# Antibody mutations at the surface of a cation transporter

The starting design is an antibody Fv, a pair of heavy-chain and light-chain variable domains, and it has no reliably predicted position on its target. That target is a cation transporter, of which the sequence shown may be a single domain. All structures and binding outcomes here come from a predictive model, not from measurement.

Target sequence: MRITLEELRASNDLVIDLLEIISLEGQHYMARLTLDGRELLLSDKRGITSLFRSSWEIQDTLATFRVRETQVVHPSAYHEMVGMEPAEIEPMRIRIQREKS

Starting design: VH: QVQLVQSGAEVKKPGASVKVSCKASGYTFTDYFMNWMRQAPGQGLEWMGWIIPEYGVTTYADKFQGRVTFTLDTSISTAYMELSRLRSDDTAVYYCARAVYIEERDIIDKWGQGTLVTVSS VL: DVVMTQSPLSLPVTLGQPASISCRSSQSLVDGLGKILLHWYLQKPGQSPQLLIYLASYRFWGVPDRFSGSGSGTDFTLKISRVEAEDVGVYYCMQTVRNPETFGQGTKLEIK

Computed backbone of the complex, before any changes:
């Protein structure tokens, strides 16, 4: 499902349990948020997925929110792994180190 | 007119895999989420997950994580669901369904005709 | 998981009489925009499901006005003001607020 920045900013004391920064082809990134067991795509009011030029831009955009964990996610390239069962191919996930606290 | 036409019925042995296709027509395939559901004979509906056709990004229900894979061929407006290591309790009608964006939310509005997959020894 | 409980599971109704189906969720279905992510589907015999009501109370295109949905929070109702023969089938409520998205058990409506 989807969420807008306006919806996020309207919530009091919101905690983002997981921020997934999903790497897309063409040097684009999108954000998926986990809130209270809800998986939500950061989008605009028209339902268009928000695209960013870097993982830093997403982190900067969400800098005012409390985020428990951030990951950069690279979807697997199944066709490049010929000979593997599709269910054996998982996205690569890289945790973002915190610079403070 | 919006249509989702699924591949035909399949009979499989336990341990095998099945791949169900869902061909979309009458709309821009990449604009809308594609969901997958199943319904065991005489039972209720069960959601399996969705895929974003524009980006190929997937979400699976935990129950199916590790056994199900959603894929796409956008050049022919077709979505695929592959379920591996089949068991007899995977016998069901499998549905694809698109979601449209209405009232600022994604709403499942159109379902395929269903594909019966029978798993028997 | 959000548990969706329908009542009754079997609903025999006389033609032309009203019918009412209850759906209760184990958690609130209200999202950050105040939308109620509860939807109603009808599966007629031998067919795939079709959308009737979305966001608790909006009728989908082509759905007769004898169908109405109401409720908020965790308690929801689908009403049919006058049951017709074409209304026979299994009615499902569905929540889309949380993964996994879940359905009620279904309510089989039959003409008695």
């Amino acid at each position: 499902m989807r969420i807008t920045l306006e919806e996020l900013r309207a919530s009091n004391d919101l905690v983002i349990d997981l921020l997934e920064i999903i790497s897309l082809e063409g040097q684009h990134y999108m954000a998926r948020l986990t809130l209270d067991g809800r998986e939500l795509l950061l989008s605009d009011k028209r339902g268009i997925t928000s695209l960013f030029r870097s993982s830093w831009e997403i982190q900067d955009t969400l800098a005012t929110f409390r985020v428990r964990e951030t990951q950069v996610v690279h979807p697997s390239a199944y066709h490049e792994m010929v000979g593997m069962e599709p269910a054996e191919i998982e996205p690569m996930r890289i945790r973002i180190q915190r610079e403070k606290s | 007119q919006v249509q989702l036409v699924q591949s035909g019925a399949e009979v499989k042995k336990p341990g095998a895999s099945v791949k169900v296709s869902c061909k979309a027509s009458g709309y821009t395939f990449t604009d809308y989420f594609m969901n997958w559901m199943r319904q065991a004979p005489g039972q209720g509906l069960e959601w399996m997950g969705w895929i974003i056709p524009e980006y190929g990004v997937t979400t699976y229900a935990d129950k199916f994580q590790g056994r199900v894979t959603f894929t796409l061929d956008t050049s022919i407006s077709t979505a695929y669901m592959e379920l591996s290591r089949l068991r007899s309790d995977d016998t069901a009608v499998y549905y694809c369904a698109r979601a449209v964006y209405i009232e600022e939310r994604d709403i499942i509005d159109k379902w395929g005709q269903g594909t019966l997959v029978t798993v028997s020894s | 998981d959000v548990v969706m409980t329908q009542s009754p599971l079997s609903l025999p109704v006389t033609l032309g009489q009203p019918a009412s189906i209850s759906c209760r969720s184990s958690q609130s279905l209200v999202d950050g925009l105040g939308k109620i992510l509860l939807h109603w589907y009808l599966q007629k015999p031998g067919q795939s499901p079709q959308l009737l009501i979305y966001l608790a109370s909006y009728r989908f295109w082509g759905v007769p006005d004898r169908f109405s949905g109401s409720g908020s929070g965790t308690d929801f109702t689908l009403k049919i003001s006058r049951v017709e023969a074409e209304d026979v089938g299994v009615y499902y409520c569905m929540q889309t607020v949380r993964n996994p998205e879940t359905f009620g058990q279904g309510t089989k409506l039959e003409i008695k």

Residues are numbered sequentially along each chain, not by an antibody scheme. Each step mutates the template, meaning the best design so far, and is compared with it. The CDRs are the antibody's binding loops.

1. What does heavy-chain p.Asp106Tyr do in CDR-H3? Predicted affinity falls. A short, negatively charged side chain gives way to a large aromatic one. Neither design can be placed on the target with confidence, so no particular contact explains the loss, and Asp106 stays.

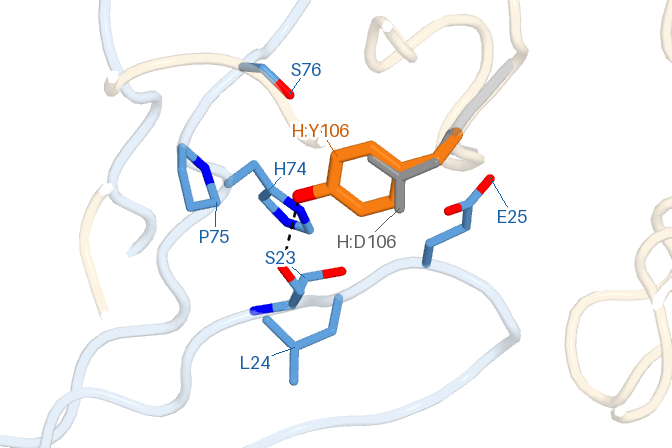
Heavy-chain p.Asp106Tyr, with the old binder laid onto the new pose, shows the old side chain in gray, the new one in orange and target residues, including Leu24, Glu25 and His74, in blue. Here and below, any dashes link polar atoms that lie close in one sampled model; the description keeps to bonds found in a majority of the models.

2. Does heavy-chain p.Thr58Ala, in CDR-H2, make a difference? Predicted binding is essentially unchanged. Alanine removes threonine's hydroxyl group and branching, which appear to matter little in this background, although the placement remains uncertain. The template keeps Thr58.

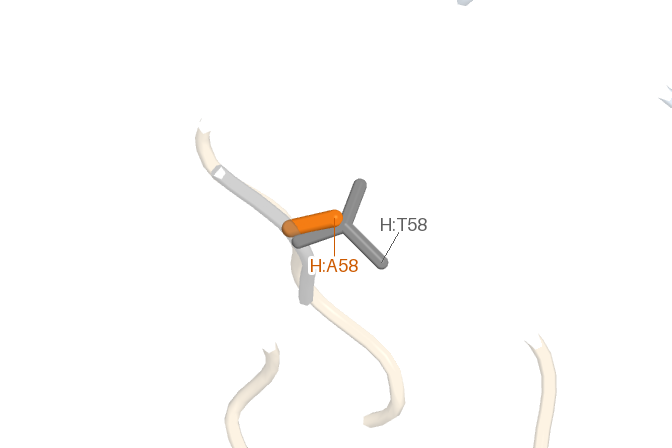
Heavy-chain p.Thr58Ala has no target residue close enough to be drawn.

3. How does the design respond to heavy-chain p.Phe33Ala in CDR-H1? The mutation is computed to be unfavorable. Cutting an aromatic ring back to a methyl group may remove useful packing surface, but without a dependable pose this is only an inference from chemistry. Phe33 is retained.

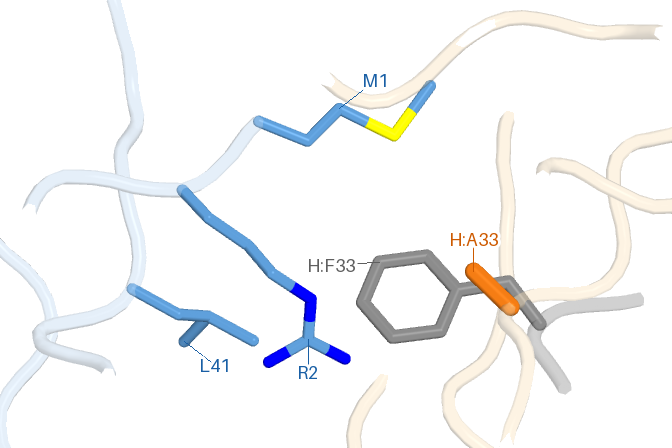
Heavy-chain p.Phe33Ala is shown with target Met1, Arg2 and Leu41.

4. What follows from heavy-chain p.Asp106Glu? Predicted binding is reduced. Glutamate preserves the negative charge while extending the side chain by a methylene group, suggesting that charge alone does not satisfy this CDR-H3 position. The poses are too uncertain to say more, and the template stands.

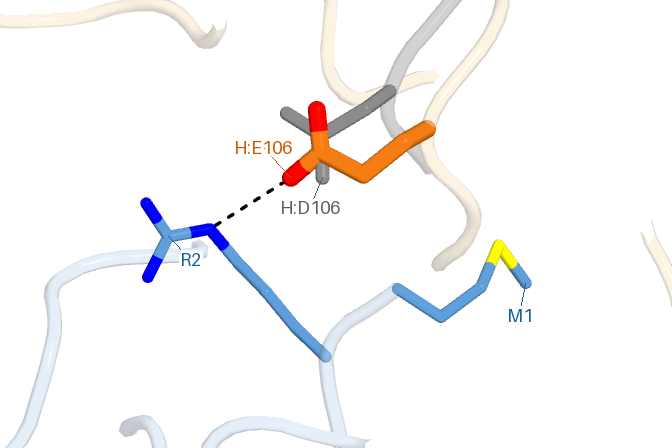
Heavy-chain p.Asp106Glu appears beside target Met1 and Arg2.

5. How does heavy-chain p.Asp106Leu fare? This variant is predicted to bind more weakly. Leucine branches much as aspartate does but is nonpolar, so a similar shape seems insufficient too. Again there are no trustworthy contacts to interpret, and the starting design remains the template.

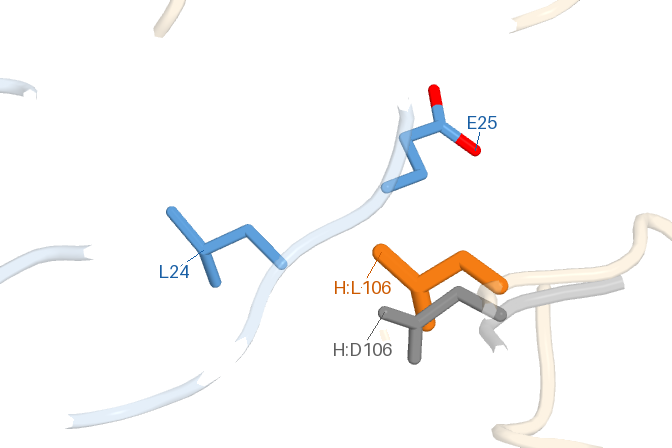
Heavy-chain p.Asp106Leu is drawn with target Leu24 and Glu25, the old binder laid onto the new pose.

6. What comes of heavy-chain p.Arg105Glu + light-chain p.Asp31Phe? Predicted affinity rises, and the antibody now takes a well-defined position. In CDR-H3, heavy-chain Glu105 forms a salt bridge with target Arg38, which the former arginine would tend to repel. In CDR-L1, light-chain Phe31 rests against target Ile3, Arg38 and Leu40, a largely nonpolar surface that plausibly suits a ring better than a carboxylate. Neither mutation can be credited separately, and both enter the template.

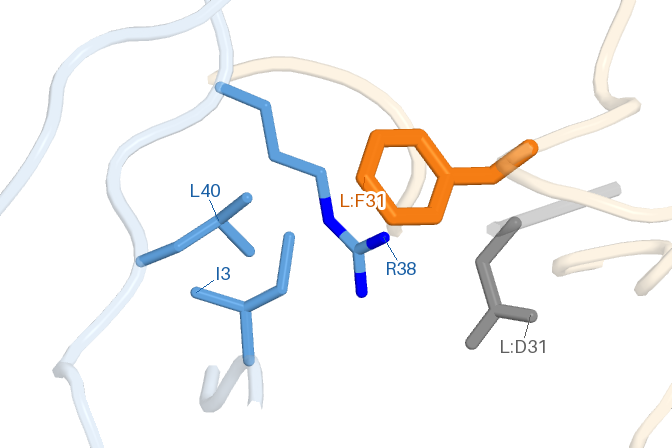
Light-chain p.Asp31Phe is shown with target Ile3, Arg38 and Leu40.

7. What is the effect of heavy-chain p.Asp106Ser + light-chain p.Phe31Met? Predicted affinity falls sharply. In the template, heavy-chain Asp106 lies against target Arg2 and forms a salt bridge with it, while light-chain Phe31 covers target Ile3, Arg38 and Leu40. Serine lacks the charge, and methionine replaces a rigid ring with a flexible chain. Either change could explain why the variant has no reliable pose, and neither is kept.

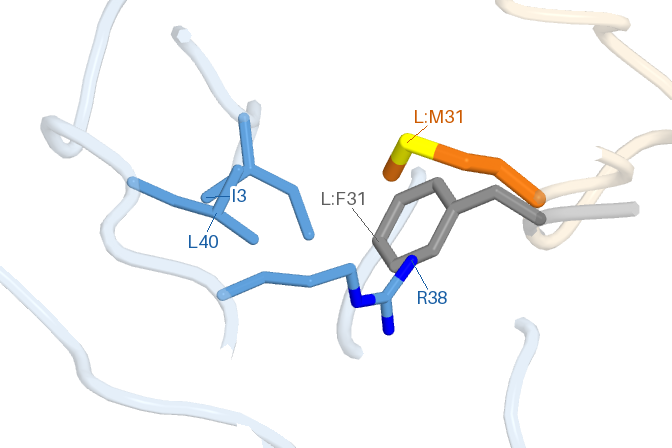
Light-chain p.Phe31Met is shown with target Ile3, Arg38 and Leu40.

8. How does heavy-chain p.Trp50Met + p.Tyr101Ser compare with the template? The pair is expected to reduce affinity greatly. Before mutation, Trp50 in CDR-H2 only grazes target Met1 and Arg32, whereas Tyr101 in CDR-H3 lies against target Arg2, Arg46 and Gly47. With both aromatic side chains gone, the placement becomes uncertain. Tyr101 has more obvious packing to lose, but Trp50 could support the neighboring loops, so the cause is unresolved. Both residues stay.

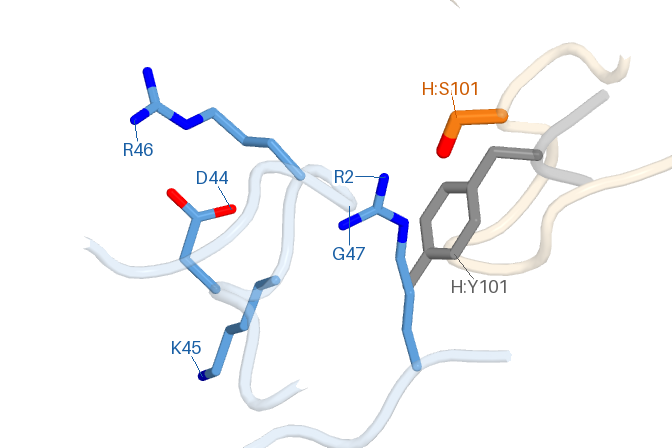
Heavy-chain p.Tyr101Ser appears with target Arg2 and the stretch from Asp44 to Gly47.

9. What happens with light-chain p.Glu101Tyr in CDR-L3? Predicted binding is improved. The glutamate only brushes target Met1, and the tyrosine makes similarly faint contact with Met1 and Glu39. Elsewhere, heavy-chain Trp50 and Thr59 gain packing against target Glu39, and heavy-chain Ala99 against Met1, although Thr59 loses its hydrogen bond to Glu39. The benefit may be indirect, perhaps helped by removing a negative charge near Glu39. Light-chain Tyr101 is carried forward.

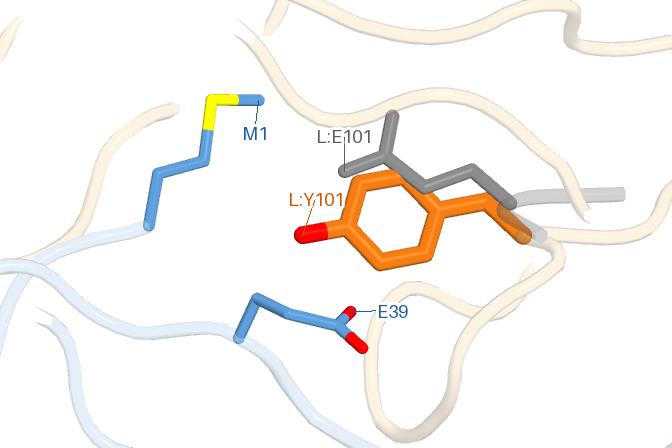
Light-chain p.Glu101Tyr is drawn with target Met1 and Glu39.

10. Where does heavy-chain p.Tyr55Leu + p.Asp106Asn lead? It is computed to be strongly unfavorable, and the pose is no longer dependable. In the template, Tyr55 in CDR-H2 spans target Leu24, Met30, Thr49 and Leu51. Asp106 nestles against target Met1 and Arg2, hydrogen-bonding to their backbone and pairing with the Arg2 charge. Leucine has less reach than tyrosine, and asparagine cannot form a salt bridge, so either or both may be responsible. The template is unchanged.

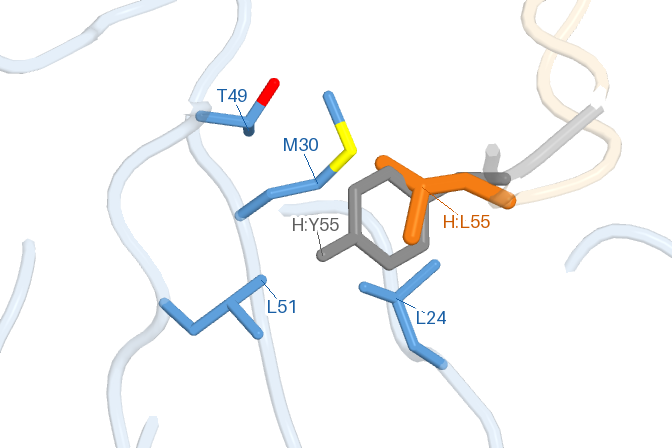
Heavy-chain p.Tyr55Leu is shown with target Leu24, Met30, Thr49 and Leu51.

11. What does heavy-chain p.Asp106Lys do on its own? The variant is predicted to bind far more weakly and cannot be placed with confidence. Lysine would bring a positive charge toward target Arg2, and its side chain cannot accept hydrogen bonds from the Met1 and Arg2 backbone. Together with the earlier substitutions, including glutamate, this suggests that the site needs both aspartate's charge and its short length. Asp106 stays.

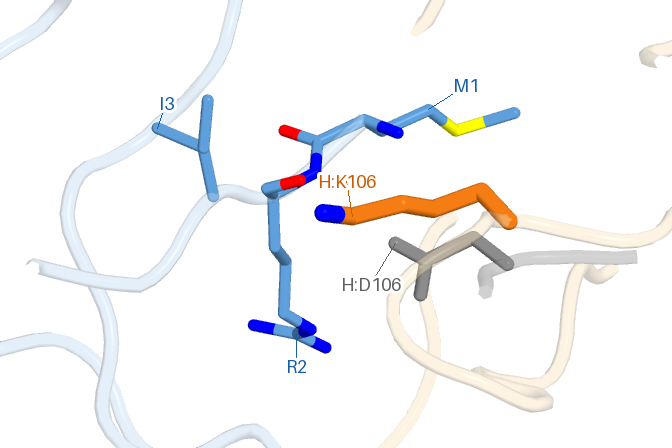
Heavy-chain p.Asp106Lys appears with target Met1, Arg2 and Ile3, the variant laid onto the earlier design's pose.

12. How does heavy-chain p.Glu105Tyr turn out? Predicted binding is greatly reduced. The salt bridge to target Arg38 disappears, and the tyrosine merely skims target Met1 and Glu7. Heavy-chain Phe33 and Trp50 lose packing against Met1, and Trp50 also against Glu39. In exchange, light-chain Phe31 and Leu37 reach Met1, and heavy-chain Tyr101 hydrogen-bonds to the target Gly47 backbone. These gains apparently fail to compensate, suggesting that the charge pair helps seat the antibody. Glu105 is retained.

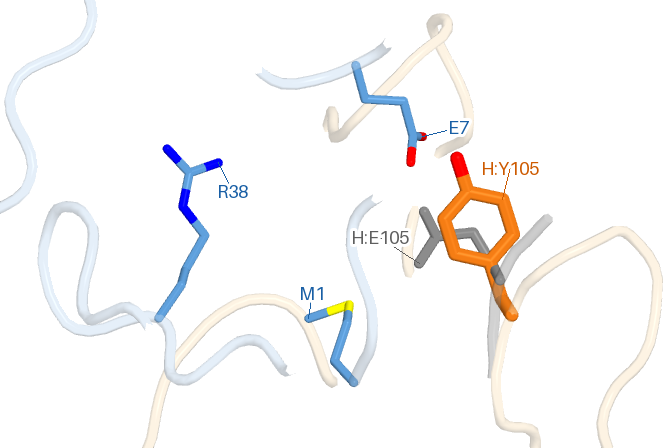
Heavy-chain p.Glu105Tyr is drawn with target Met1, Glu7 and Arg38.

13. What results from light-chain p.Gly32Leu in CDR-L1? Predicted affinity rises substantially. Glycine, having no side chain, makes only glancing contact with target Ser11. Leucine reaches target Leu14, and the neighboring light-chain Leu33 gains packing against target Glu7. Burying the two nonpolar side chains of Leu32 and Leu14 against each other is a likely source of the gain. Leu32 joins the template.

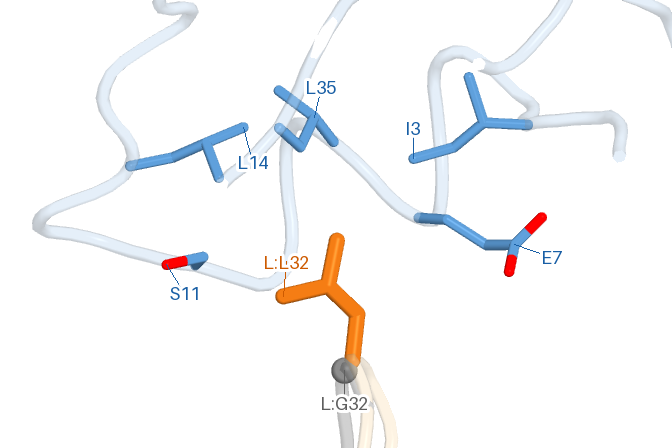
Light-chain p.Gly32Leu is shown with target Ile3, Glu7, Ser11, Leu14 and Leu35.

14. What about light-chain p.Leu33Gly + p.Asn99His? Predicted affinity falls steeply. In CDR-L1, Leu33 leans on target Glu7 and Ala10, whereas glycine holds no lasting contact. In CDR-L3, histidine still lies against target Glu39 but loses asparagine's hydrogen bond to it, along with the backbone-to-backbone bond to target Gly37. Heavy-chain Asn35, Trp50 and Ala99 also lose packing, though Thr59 regains its hydrogen bond to Glu39. Both mutations plausibly contribute, and neither is adopted.

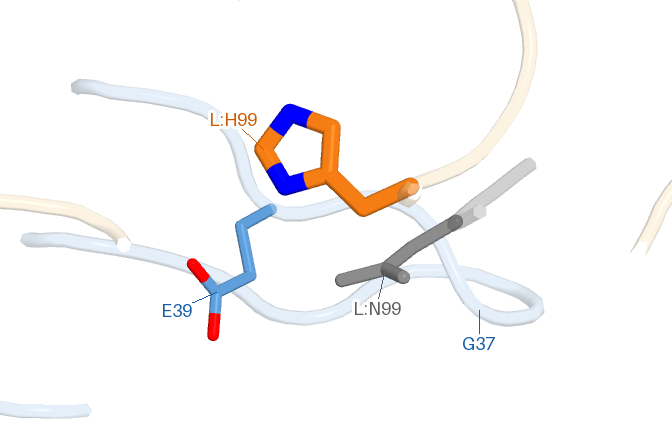
Light-chain p.Asn99His appears beside target Gly37 and Glu39.

15. How does the design take heavy-chain p.Asp31Ser + p.Tyr55Asn? The pair is expected to reduce affinity. Position 31 in CDR-H1 scarcely meets target Arg2 with either side chain. Asn55 keeps contact with target Leu24 and Met30 but no longer covers Thr49 and Leu51. Heavy-chain Glu54 gains a hydrogen bond to Thr49, while heavy-chain Asn35 loses packing against target Met1. Reduced coverage at position 55 is a plausible cause, though it is not tested alone. The template stands.

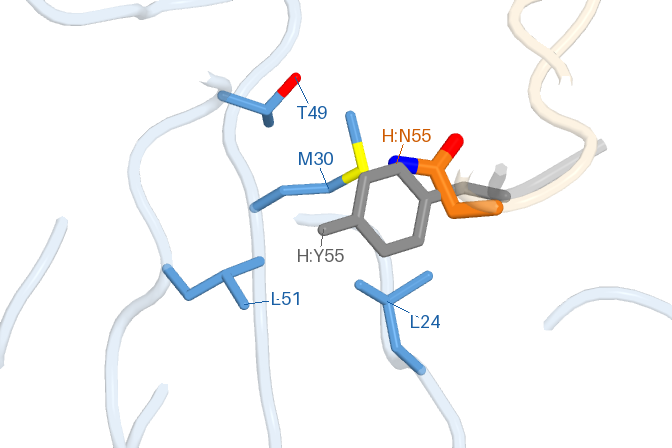
Heavy-chain p.Tyr55Asn is drawn with target Leu24, Met30, Thr49 and Leu51.

16. What does heavy-chain p.Ile52Tyr do in CDR-H2? It is expected to enhance affinity. Isoleucine sits against target Leu41, and tyrosine preserves that contact while adding a hydrogen bond to target Arg2. A ring with a polar tip seems well suited to a site where nonpolar and charged residues meet. Tyr52 is kept.

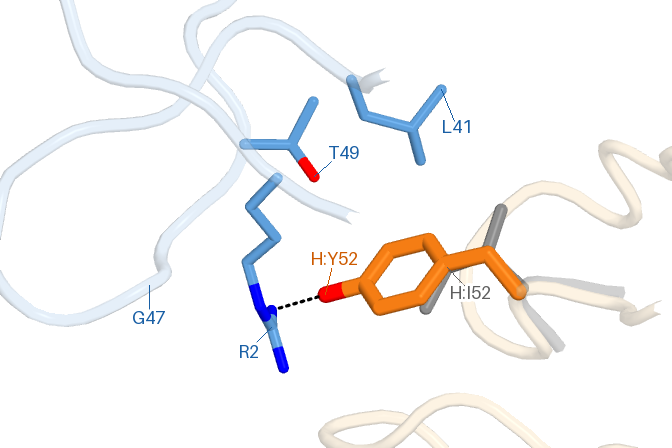
Heavy-chain p.Ile52Tyr is shown with target Arg2, Leu41, Gly47 and Thr49.

The best design of the series is the one from step 16, carrying heavy-chain p.Ile52Tyr + p.Arg105Glu and light-chain p.Asp31Phe + p.Gly32Leu + p.Glu101Tyr. It is predicted to bind far more tightly than the starting design, and its interface is modelled with confidence.

Final design: VH: QVQLVQSGAEVKKPGASVKVSCKASGYTFTDYFMNWMRQAPGQGLEWMGWIYPEYGVTTYADKFQGRVTFTLDTSISTAYMELSRLRSDDTAVYYCARAVYIEEEDIIDKWGQGTLVTVSS VL: DVVMTQSPLSLPVTLGQPASISCRSSQSLVFLLGKILLHWYLQKPGQSPQLLIYLASYRFWGVPDRFSGSGSGTDFTLKISRVEAEDVGVYYCMQTVRNPYTFGQGTKLEIK

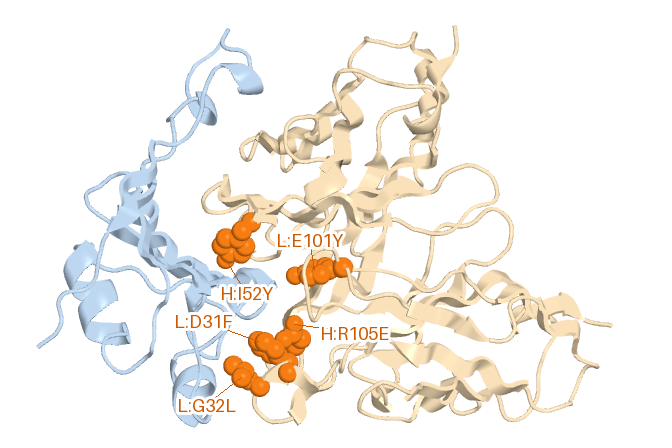
The whole final complex shows the target in pale blue and the binder in pale orange, with side chains that differ from the start as orange spheres.

Against this target, the predictions favor acidic CDR-H3 residues facing the target's arginines. Heavy-chain Glu105 pairs with Arg38, while heavy-chain Asp106 engages Arg2 and the backbone of Met1 and Arg2. Position 106 appears especially strict, since even glutamate lowers predicted affinity in the starting design.

Around these charges, the predictions favor aromatic and nonpolar coverage. In light-chain CDR-L1, Phe31 covers target Ile3, Leu35, Arg38 and Leu40, Leu33 meets Glu7 and Ala10, and Leu32, which brings a large predicted gain by itself, reaches Leu14. Heavy-chain Phe33 and Tyr52 meet target Arg2 and Leu41, Tyr55 covers the patch around Leu24 and Met30, and Tyr101 lies along Lys45 to Gly47. Near target Glu39, the favored light-chain residues are neutral: Asn99 for hydrogen bonding, and tyrosine in place of glutamate at 101.

The predictions argue against replacing either of the heavy-chain acids at 105 and 106, trimming the aromatic rings, or leaving glycine where a CDR-L1 leucine can reach the target. The case for heavy-chain Trp50, Tyr55 and Tyr101 and light-chain Phe31, Leu33 and Asn99 is less direct, because each is changed only alongside another residue.